# Editing a minibinder against 7,8-dihydroneopterin aldolase

Our target was 7,8-dihydroneopterin aldolase from Bacteroidota.

Target sequence: MQITIKLKKMRFYAYHGLLPQERITGNNFVVEIIFTADVARSLESDNVDDTINYAAVYNLVKAEMAKPSRLLEHVAGRIFSKIKASFPEITSLKVALAKLNPPVGGEVDASEVIITDNGHPQL

Starting binder: SGLGQAEIESLLALLTDDEAAEARIRIDAAREFLRAAKDAGDPEEMREIVQILYRAVLPRTPALSESEAERLAEAVREQVEQ

Backbone model:
Amino acid sequence: MQITIKLKKMRFYAYHGLLPQERITGNNFVVEIIFTADVARSLESDNVDDTINYAAVYNLVKAEMAKPSRLLEHVAGRIFSKIKASFPEITSLKVALAKLNPPVGGEVDASEVIITDNGHPQL
Amino acid sequence: SGLGQAEIESLLALLTDDEAAEARIRIDAAREFLRAAKDAGDPEEMREIVQILYRAVLPRTPALSESEAERLAEAVREQVEQ
């Protein structure tokens, strides 16, 4: 049995970007994580060791968001890779990283990068 | 550069730990852009980066006067110039 879990709209203030005002002033970001894992034992045992620790996923995301990068893809890639490495029981993973009110010269609510492995078993 | 760093640390010591940590992130970024502008021989870009740093720091550091926040941003530029 597989369970899909979502950490919705985790909010961070961070300094990712190419422009001086992005790197020096900073922006608001939202991260959403969706993952599927085989945790059938946690449905039966009520044992925290039989499931994925949601706080550990959040803290991993928080740590990567604290490391400025020029490209959002680079940050999202670090988050994706570290989650996959830390939780090998995850069978599919989606990482969505949005910069709110991006400095693109117009009114845009967010720019968002999405990384997914499409639910295939990890090779 | 030792004198410039000592002045920066003295000003940051007036802040809470969280405020100082945030200011260090801003200062580190400003150093990168200032070095690139210096290497390009672009003094107008250097002045612009100092203004961005000053404007970013001032509202987040109520313990610093306007002149102290301005001094902090200028000390970072001076550190890069040396």
């Amino acid at each position: 049995m597989q369970i899909t879990i979502k950490l919705k709209k985790m909010r961070f203030y961070a300094y990712h970007g190419l422009l001086p005002q992005e790197r020096i002033t900073g922006n608001n970001f939202v991260v959403e994580i969706i993952f599927t894992a085989d945790v059938a034992r946690s449905l039966e045992s009520d044992n925290v060791d039989d499931t994925i620790n949601y706080a550990a996923v959040y803290n991993l995301v928080k740590a990567e968001m604290a490391k400025p990068s020029r490209l959002l893809e680079h940050v999202a890639g670090r988050i994706f890779s570290k989650i996959k490495a830390s939780f090998p029981e995850i069978t599919s993973l989606k990482v969505a990283l949005a910069k709110l009110n991006p400095p693109v010269g117009g009114e845009v609510d967010a720019s968002e990068v999405i990384i997914t492995d499409n639910g295939h078993p990890q090779l | 550069s030792g004198l410039g760093q000592a002045e920066i640390e003295s000003l940051l010591a007036l802040l809470t730990d969280d405020e100082a940590a945030e200011a260090r992130i801003r200062i580190d970024a400003a150093r990168e852009f200032l070095r690139a502008a210096k290497d390009a021989g672009d003094p107008e870009e250097m002045r612009e980066i100092v203004q961005i740093l000053y404007r970013a720091v001032l509202p987040r550091t109520p313990a610093l006067s306007e002149s102290e926040a301005e001094r902090l941003a200028e000390a970072v530029r001076e550190q890069v110039e040396q």

Every structure and effect here was computed, by comparing predicted interfaces, and none was measured.

## R26→M, F33→W and E45→R

We begin with three edits to the binder. In helix 2, R26 hydrogen-bonded to the target's Y15 and the backbone of its I24 and T25, while F33 lay against its L19, P20 and R23. In helix 3, E45 grazed target P20.

The predicted verdict was greatly reduced binding, and the variant had no reliable pose. Losing arginine's hydrogen bonds may have hurt, but we could not single out one edit.

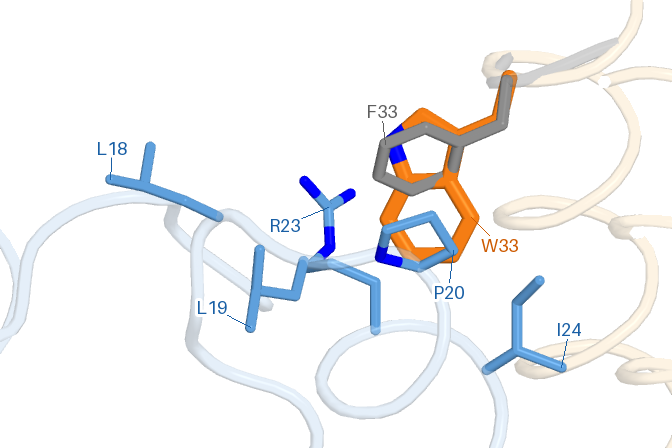
F33→W overlaid on the parent's pose near target L19, P20, R23 and I24, with the old side chain gray, the new one orange and target residues blue. These views use one predicted model apiece and draw its polar contacts as dashes; only those that persist from model to model count as bonds in the text.

## E32→L and I52→T

Binder E32 formed a salt bridge with target R23, and binder I52 rested against the target's Q21 and I24. Grafting these edits onto the parent, our best design so far, sharply loosened its predicted grip.

No convincing placement emerged. Leucine cannot make a salt bridge, and threonine offers less nonpolar surface than isoleucine, so either edit could have been responsible.

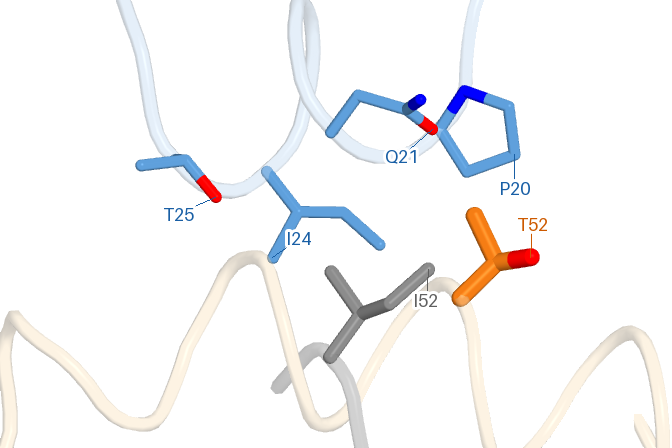
I52→T overlaid on the parent's pose beside target Q21 and I24.

## I25→R

Binder I25, in helix 2, leaned on the ring of target Y15. Relative to the parent, arginine here greatly weakened the modelled association.

The model could not place this variant with confidence. Since the edit came alone, we can infer that a long, charged side chain was a poor substitute for compact hydrophobic packing.

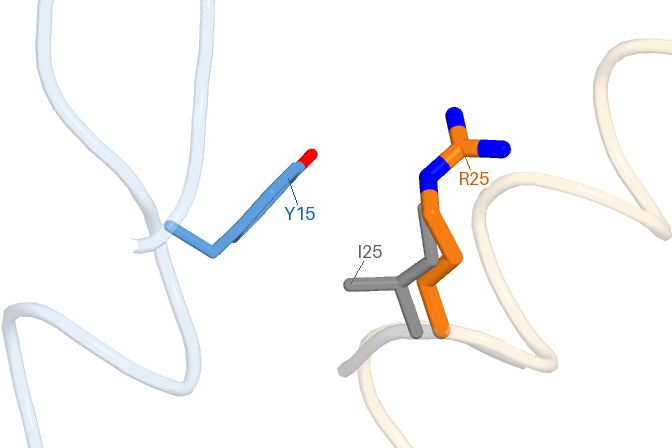
I25→R beside target Y15.

## R26→M, F33→W and L53→F

Here the edits at binder R26, with its hydrogen bonds, and F33, beside target P20, returned with a different partner. Binder L53, in helix 3, touched target I24. Introduced together, the three produced a predicted gain in binding, and this variant became the parent.

The pose shifted. W33 lay across the target's P20, Q21 and I24, while M26 and F53 made only glancing contacts. Binder E22 and I25 left target Y15, I25 reached target P68, and binder A29 and E32 met target P20. Tryptophan's broad ring plausibly suited this surface, but M26 and W33 had also been in the first variant. The difference therefore lay in adding F53, keeping E45, or both.

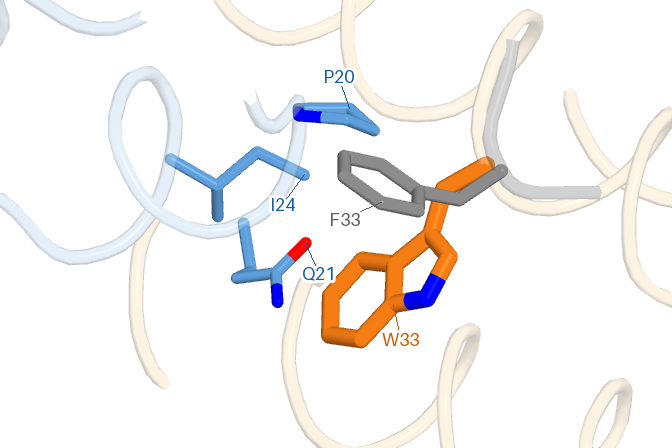
F33→W near target P20, Q21 and I24, with the old binder overlaid on the new pose.

## M26→H and A56→V

Binder M26 now brushed the target's R23 and I24, and binder A56, in helix 3, sat against that same I24. Carrying these edits, the binder was predicted to attach far less firmly.

It had no dependable pose. Histidine is more polar and less flexible than methionine, and valine branches close to the helix backbone. Either might have spoiled the fit.

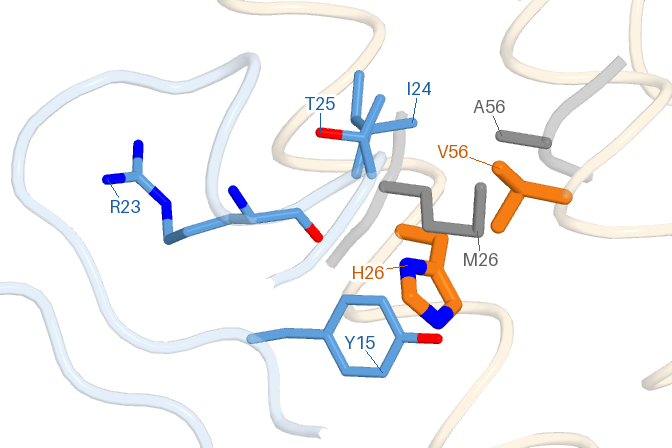
M26→H and A56→V near target Y15, R23, I24 and T25.

## F53→V and A56→N

Both edits fell in binder helix 3, where F53 skimmed target I24 and A56 packed against it. Predicted binding afterwards was about unchanged, so we kept the parent.

V53 still only skimmed target I24, while N56 touched both that residue and target T25. Apparently position 53 did not need a ring in this combination, and position 56 had room for something larger than alanine.

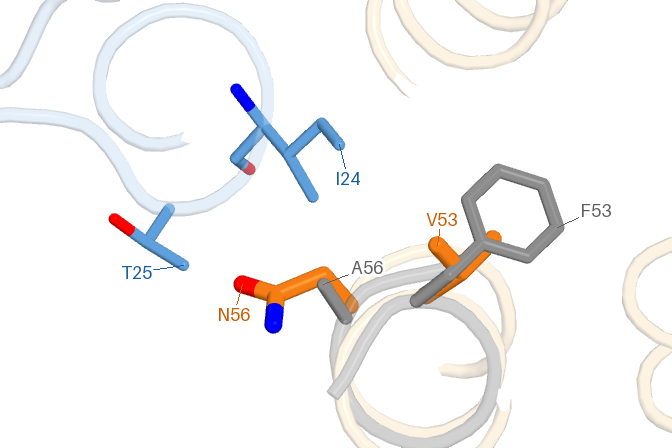
F53→V and A56→N beside target I24 and T25.

## R35→Q and P59→R

Neither binder R35, in helix 2, nor P59, in helix 3, had a steady contact with the target. The computed verdict on this pair was improved binding, and both edits were carried forward.

Q35 stayed out of contact, but R59 hydrogen-bonded to target Y15. The neighbouring binder R60 gained a hydrogen bond to the backbone of target R23, while binder A56 left target I24. Arginine offers reach and hydrogen-bond donors that proline lacks, and removing proline may also have regularized the helix. That made R59 the likelier contributor, although it was never tested alone.

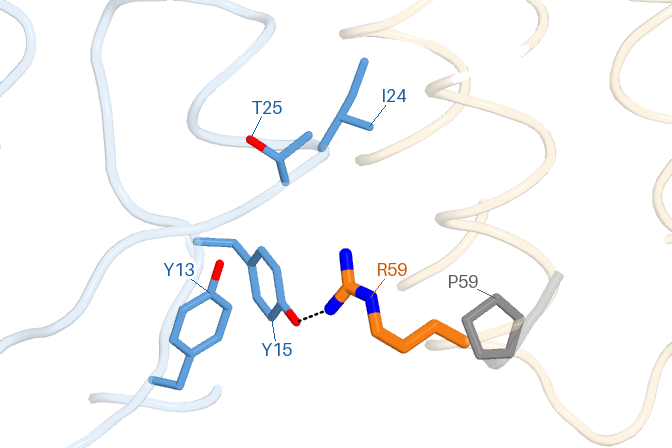
P59→R near target Y13, Y15, I24 and T25.

## R60→K

Binder R60 lay against target Y15 and hydrogen-bonded to the backbone of the target's R23 and I24. Grafting lysine onto the parent left its predicted grip essentially unchanged, and we retained arginine.

The pose moved, and K60 rested on target Y13. Binder E22 and I25 returned to target Y15, while binder A29 and E32 left target P20. Arginine's backbone hydrogen bonds thus seemed dispensable, perhaps because lysine kept the positive charge and the new contacts compensated.

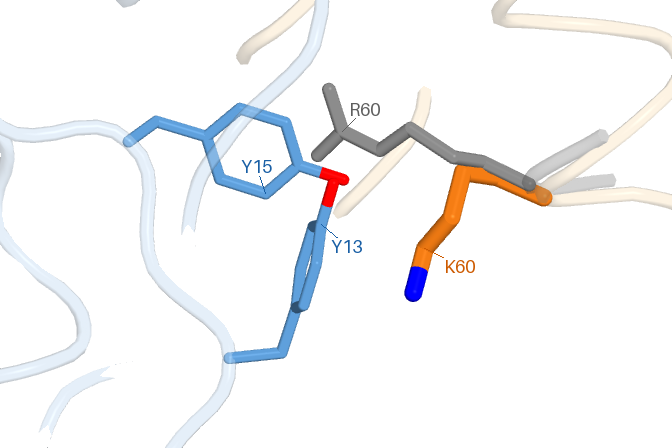
R60→K near target Y13 and Y15, with the old binder overlaid on the new pose.

## R60→E

Next, the same binder arginine, with its bonds to the target backbone, was given the opposite charge. Relative to the parent, this edit greatly weakened the predicted association.

E60 hydrogen-bonded to target Y15 and binder R59 to the backbone of target I24, but binder I25 lost target P68. Glutamate cannot donate hydrogen bonds to backbone carbonyls, and its charge may have been unwelcome near them. Taken with the lysine result, this suggested a preference for positive charge at position 60.

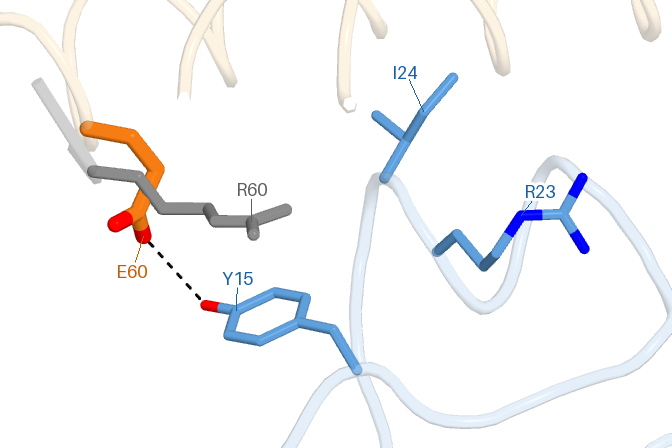
R60→E near target Y15, R23 and I24.

## T61→F

Binder T61 sat in the loop after helix 3, with no lasting target contact. Introduced into the parent, phenylalanine produced a gain in modelled binding, giving us a new parent.

F61 made no steady contact either. Elsewhere, binder E22 regained its hydrogen bond to target Y15, and both E22 and binder I25 packed against that ring. Binder R60 left it, and binder A29 and E32 left target P20. The effect was presumably indirect, perhaps through the loop's shape. Similar changes had accompanied R60→K without a gain, so contacts alone did not explain it.

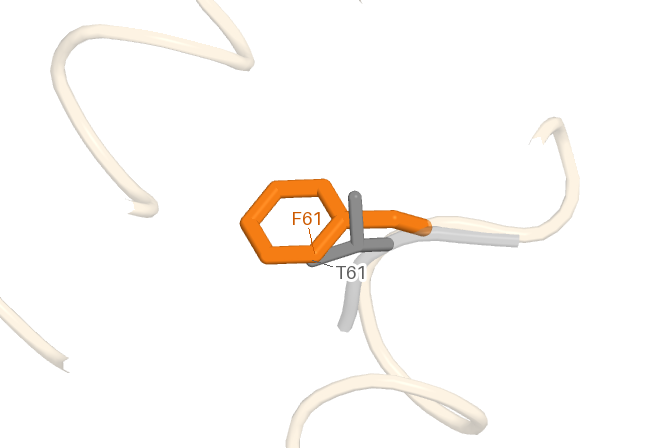
T61→F with the old binder overlaid on the new pose and no target residue near enough to draw.

## M26→R, W33→F and F53→L

These edits restored three starting residues. In the parent, binder M26 now touched target Y15, W33 covered target P20, Q21 and I24, and F53 met target I24. Carrying the reversions, the binder was expected to attach less firmly, so we left them behind.

R26 recovered its hydrogen bonds, F33 returned to target L19, P20 and R23, and L53 touched target I24. However, binder I25 lost target P68, binder A29 lost target I24, and binder A56 lost target T25. The packing allowed by the M26, W33 and F53 combination seemed to be worth more than arginine's hydrogen bonds.

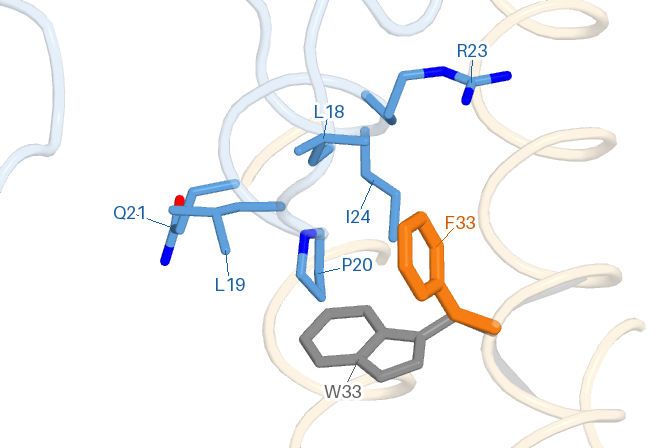
W33→F near target L19, P20, Q21, R23 and I24.

## R77→L

Binder R77, in helix 4, had no persistent contact with the target. After this edit, computed binding was about the same, and the parent stayed.

L77 was also out of contact, which probably explains why removing the charge mattered so little.

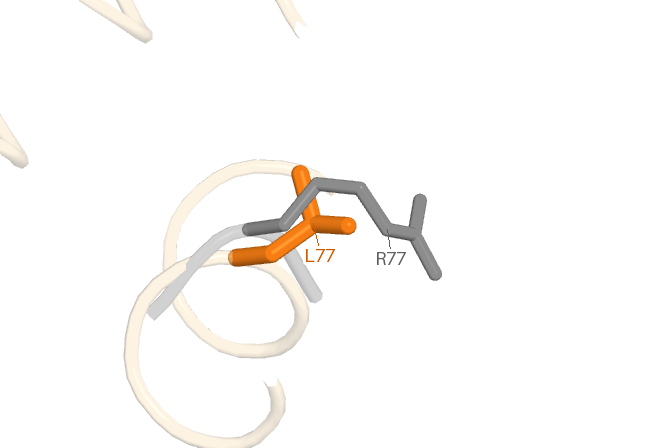
R77→L, with no target residue close enough to be drawn.

## A36→E

Binder A36 lay about one helical turn beyond W33, without a steady target contact. The predicted verdict on glutamate was essentially unchanged binding, and we kept alanine.

E36 found no regular partner on the target, so its charge presumably lay outside the working interface.

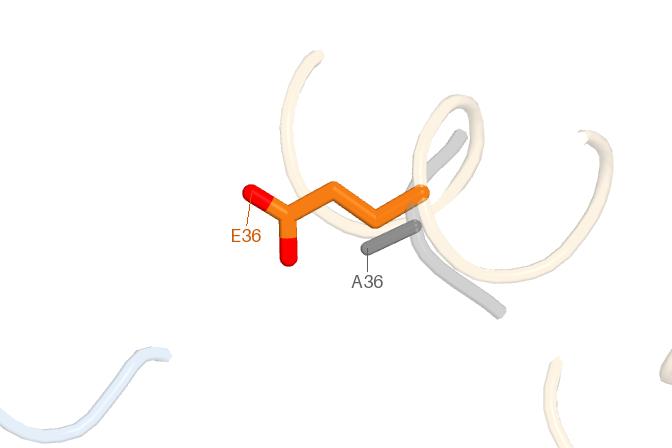
A36→E, with no target residue within drawing range.

## E32→K, F53→R and A56→L

By now, binder E32 formed a salt bridge with target R70, while binder F53 and A56 rested on the target's I24 and T25, respectively. Grafting all three edits onto the parent severely loosened its modelled grip.

No trustworthy pose remained. Lysine could have repelled target R70, arginine brought charge to a hydrophobic contact, and leucine may have crowded target T25. We could not separate these effects.

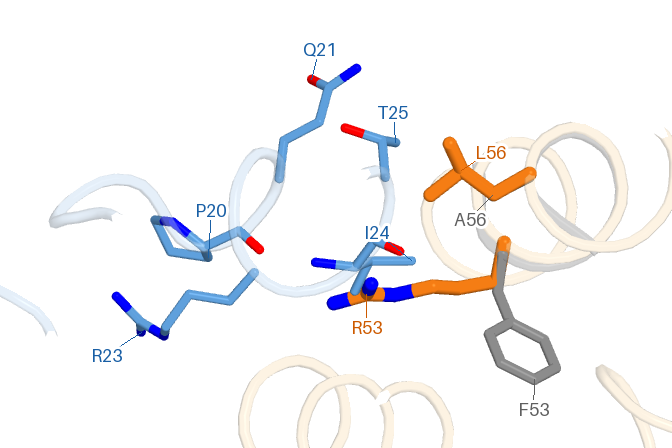
F53→R and A56→L overlaid on the parent's pose near target Q21, I24 and T25.

## I25→D, M26→L and A30→R

In binder helix 2, I25 touched the target's Y15 and P68, M26 shared that Y15, and A30 sat against target I24. Relative to the parent, these edits drastically weakened the predicted association.

The variant's placement was uncertain. Aspartate put charge at position 25, as arginine had earlier, and arginine may have been too large for position 30. Leucine's own effect remained unknown.

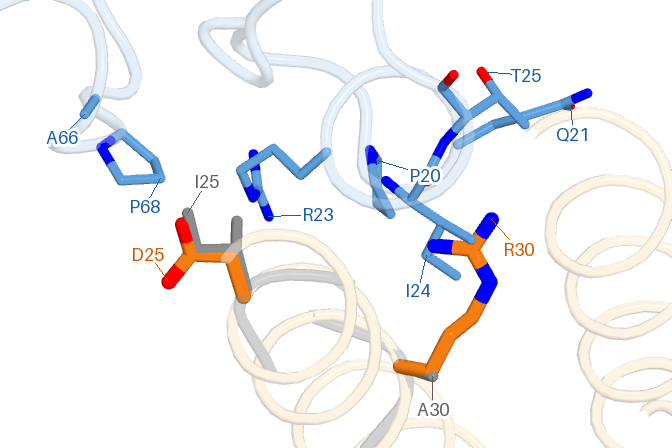
I25→D and A30→R overlaid on the parent's pose near target I24, A66 and P68.

## A29→I

Binder A29, in helix 2, nestled against the target's R23 and I24. Introduced into the parent, isoleucine produced a large loss in predicted binding.

I29 kept those contacts and added target Y15, and binder I25 reached target A66. But binder A30 lost target I24, and binder A56 lost target T25. The branched side chain probably acted as a wedge, making contacts of its own while holding other residues away.

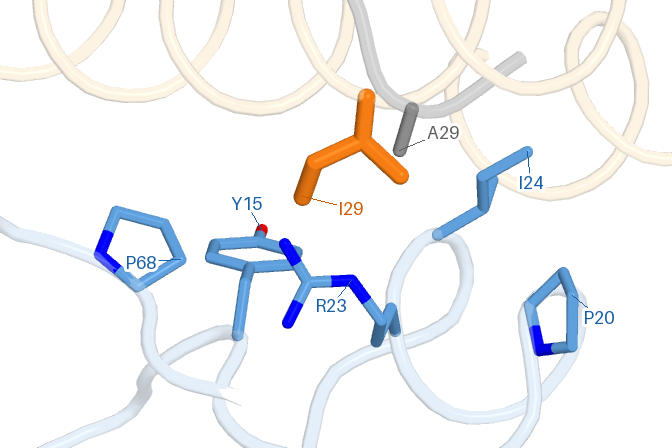
A29→I near target Y15, R23 and I24.

## What this target wants from a binder

The best design was the T61→F variant, which also carried R26→M, F33→W, R35→Q, L53→F and P59→R. It had a confidently modelled interface and was predicted to bind far better than the start.

Final binder: SGLGQAEIESLLALLTDDEAAEARIMIDAAREWLQAAKDAGDPEEMREIVQIFYRAVLRRFPALSESEAERLAEAVREQVEQ

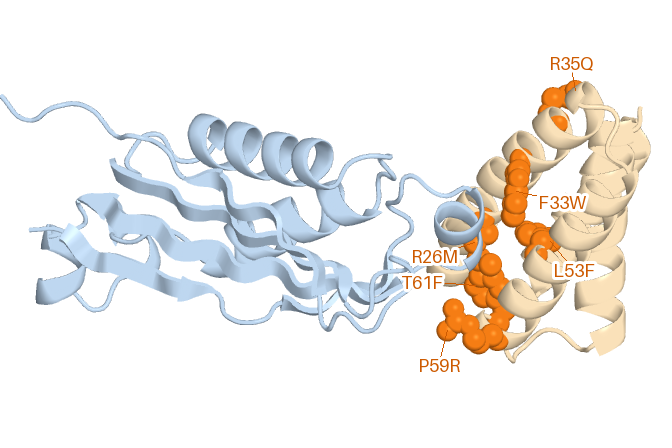
The whole final complex, with the target pale blue, the binder pale orange and side chains that differ from the start as orange spheres.

The predictions favored close, nonpolar packing around target I24, supplied by small binder residues at A29 and A30 and larger ones at W33 and F53. Binder W33 also covered target P20 and Q21, with binder I52 beside the latter and binder A56 against target T25. At target Y15, they favored hydrophobic I25 and M26 on the binder. M26, W33 and F53 earned their support as a set.

Polar contacts completed the modelled interface. Binder E22 hydrogen-bonded to target Y15, binder E32 paired with target R70, and binder R59 bonded to target Y13 and the backbone of target T25. Binder position 60, against target Y13, suited arginine and had tolerated lysine. Phenylalanine was favored at binder position 61, apparently indirectly.

The clearest things to avoid in the binder, by these predictions, were arginine at 25, a bulky branched residue at 29 and negative charge at 60. Replacing E32 or putting arginine at 30 or 53 also looked risky, although those edits were only tried alongside others.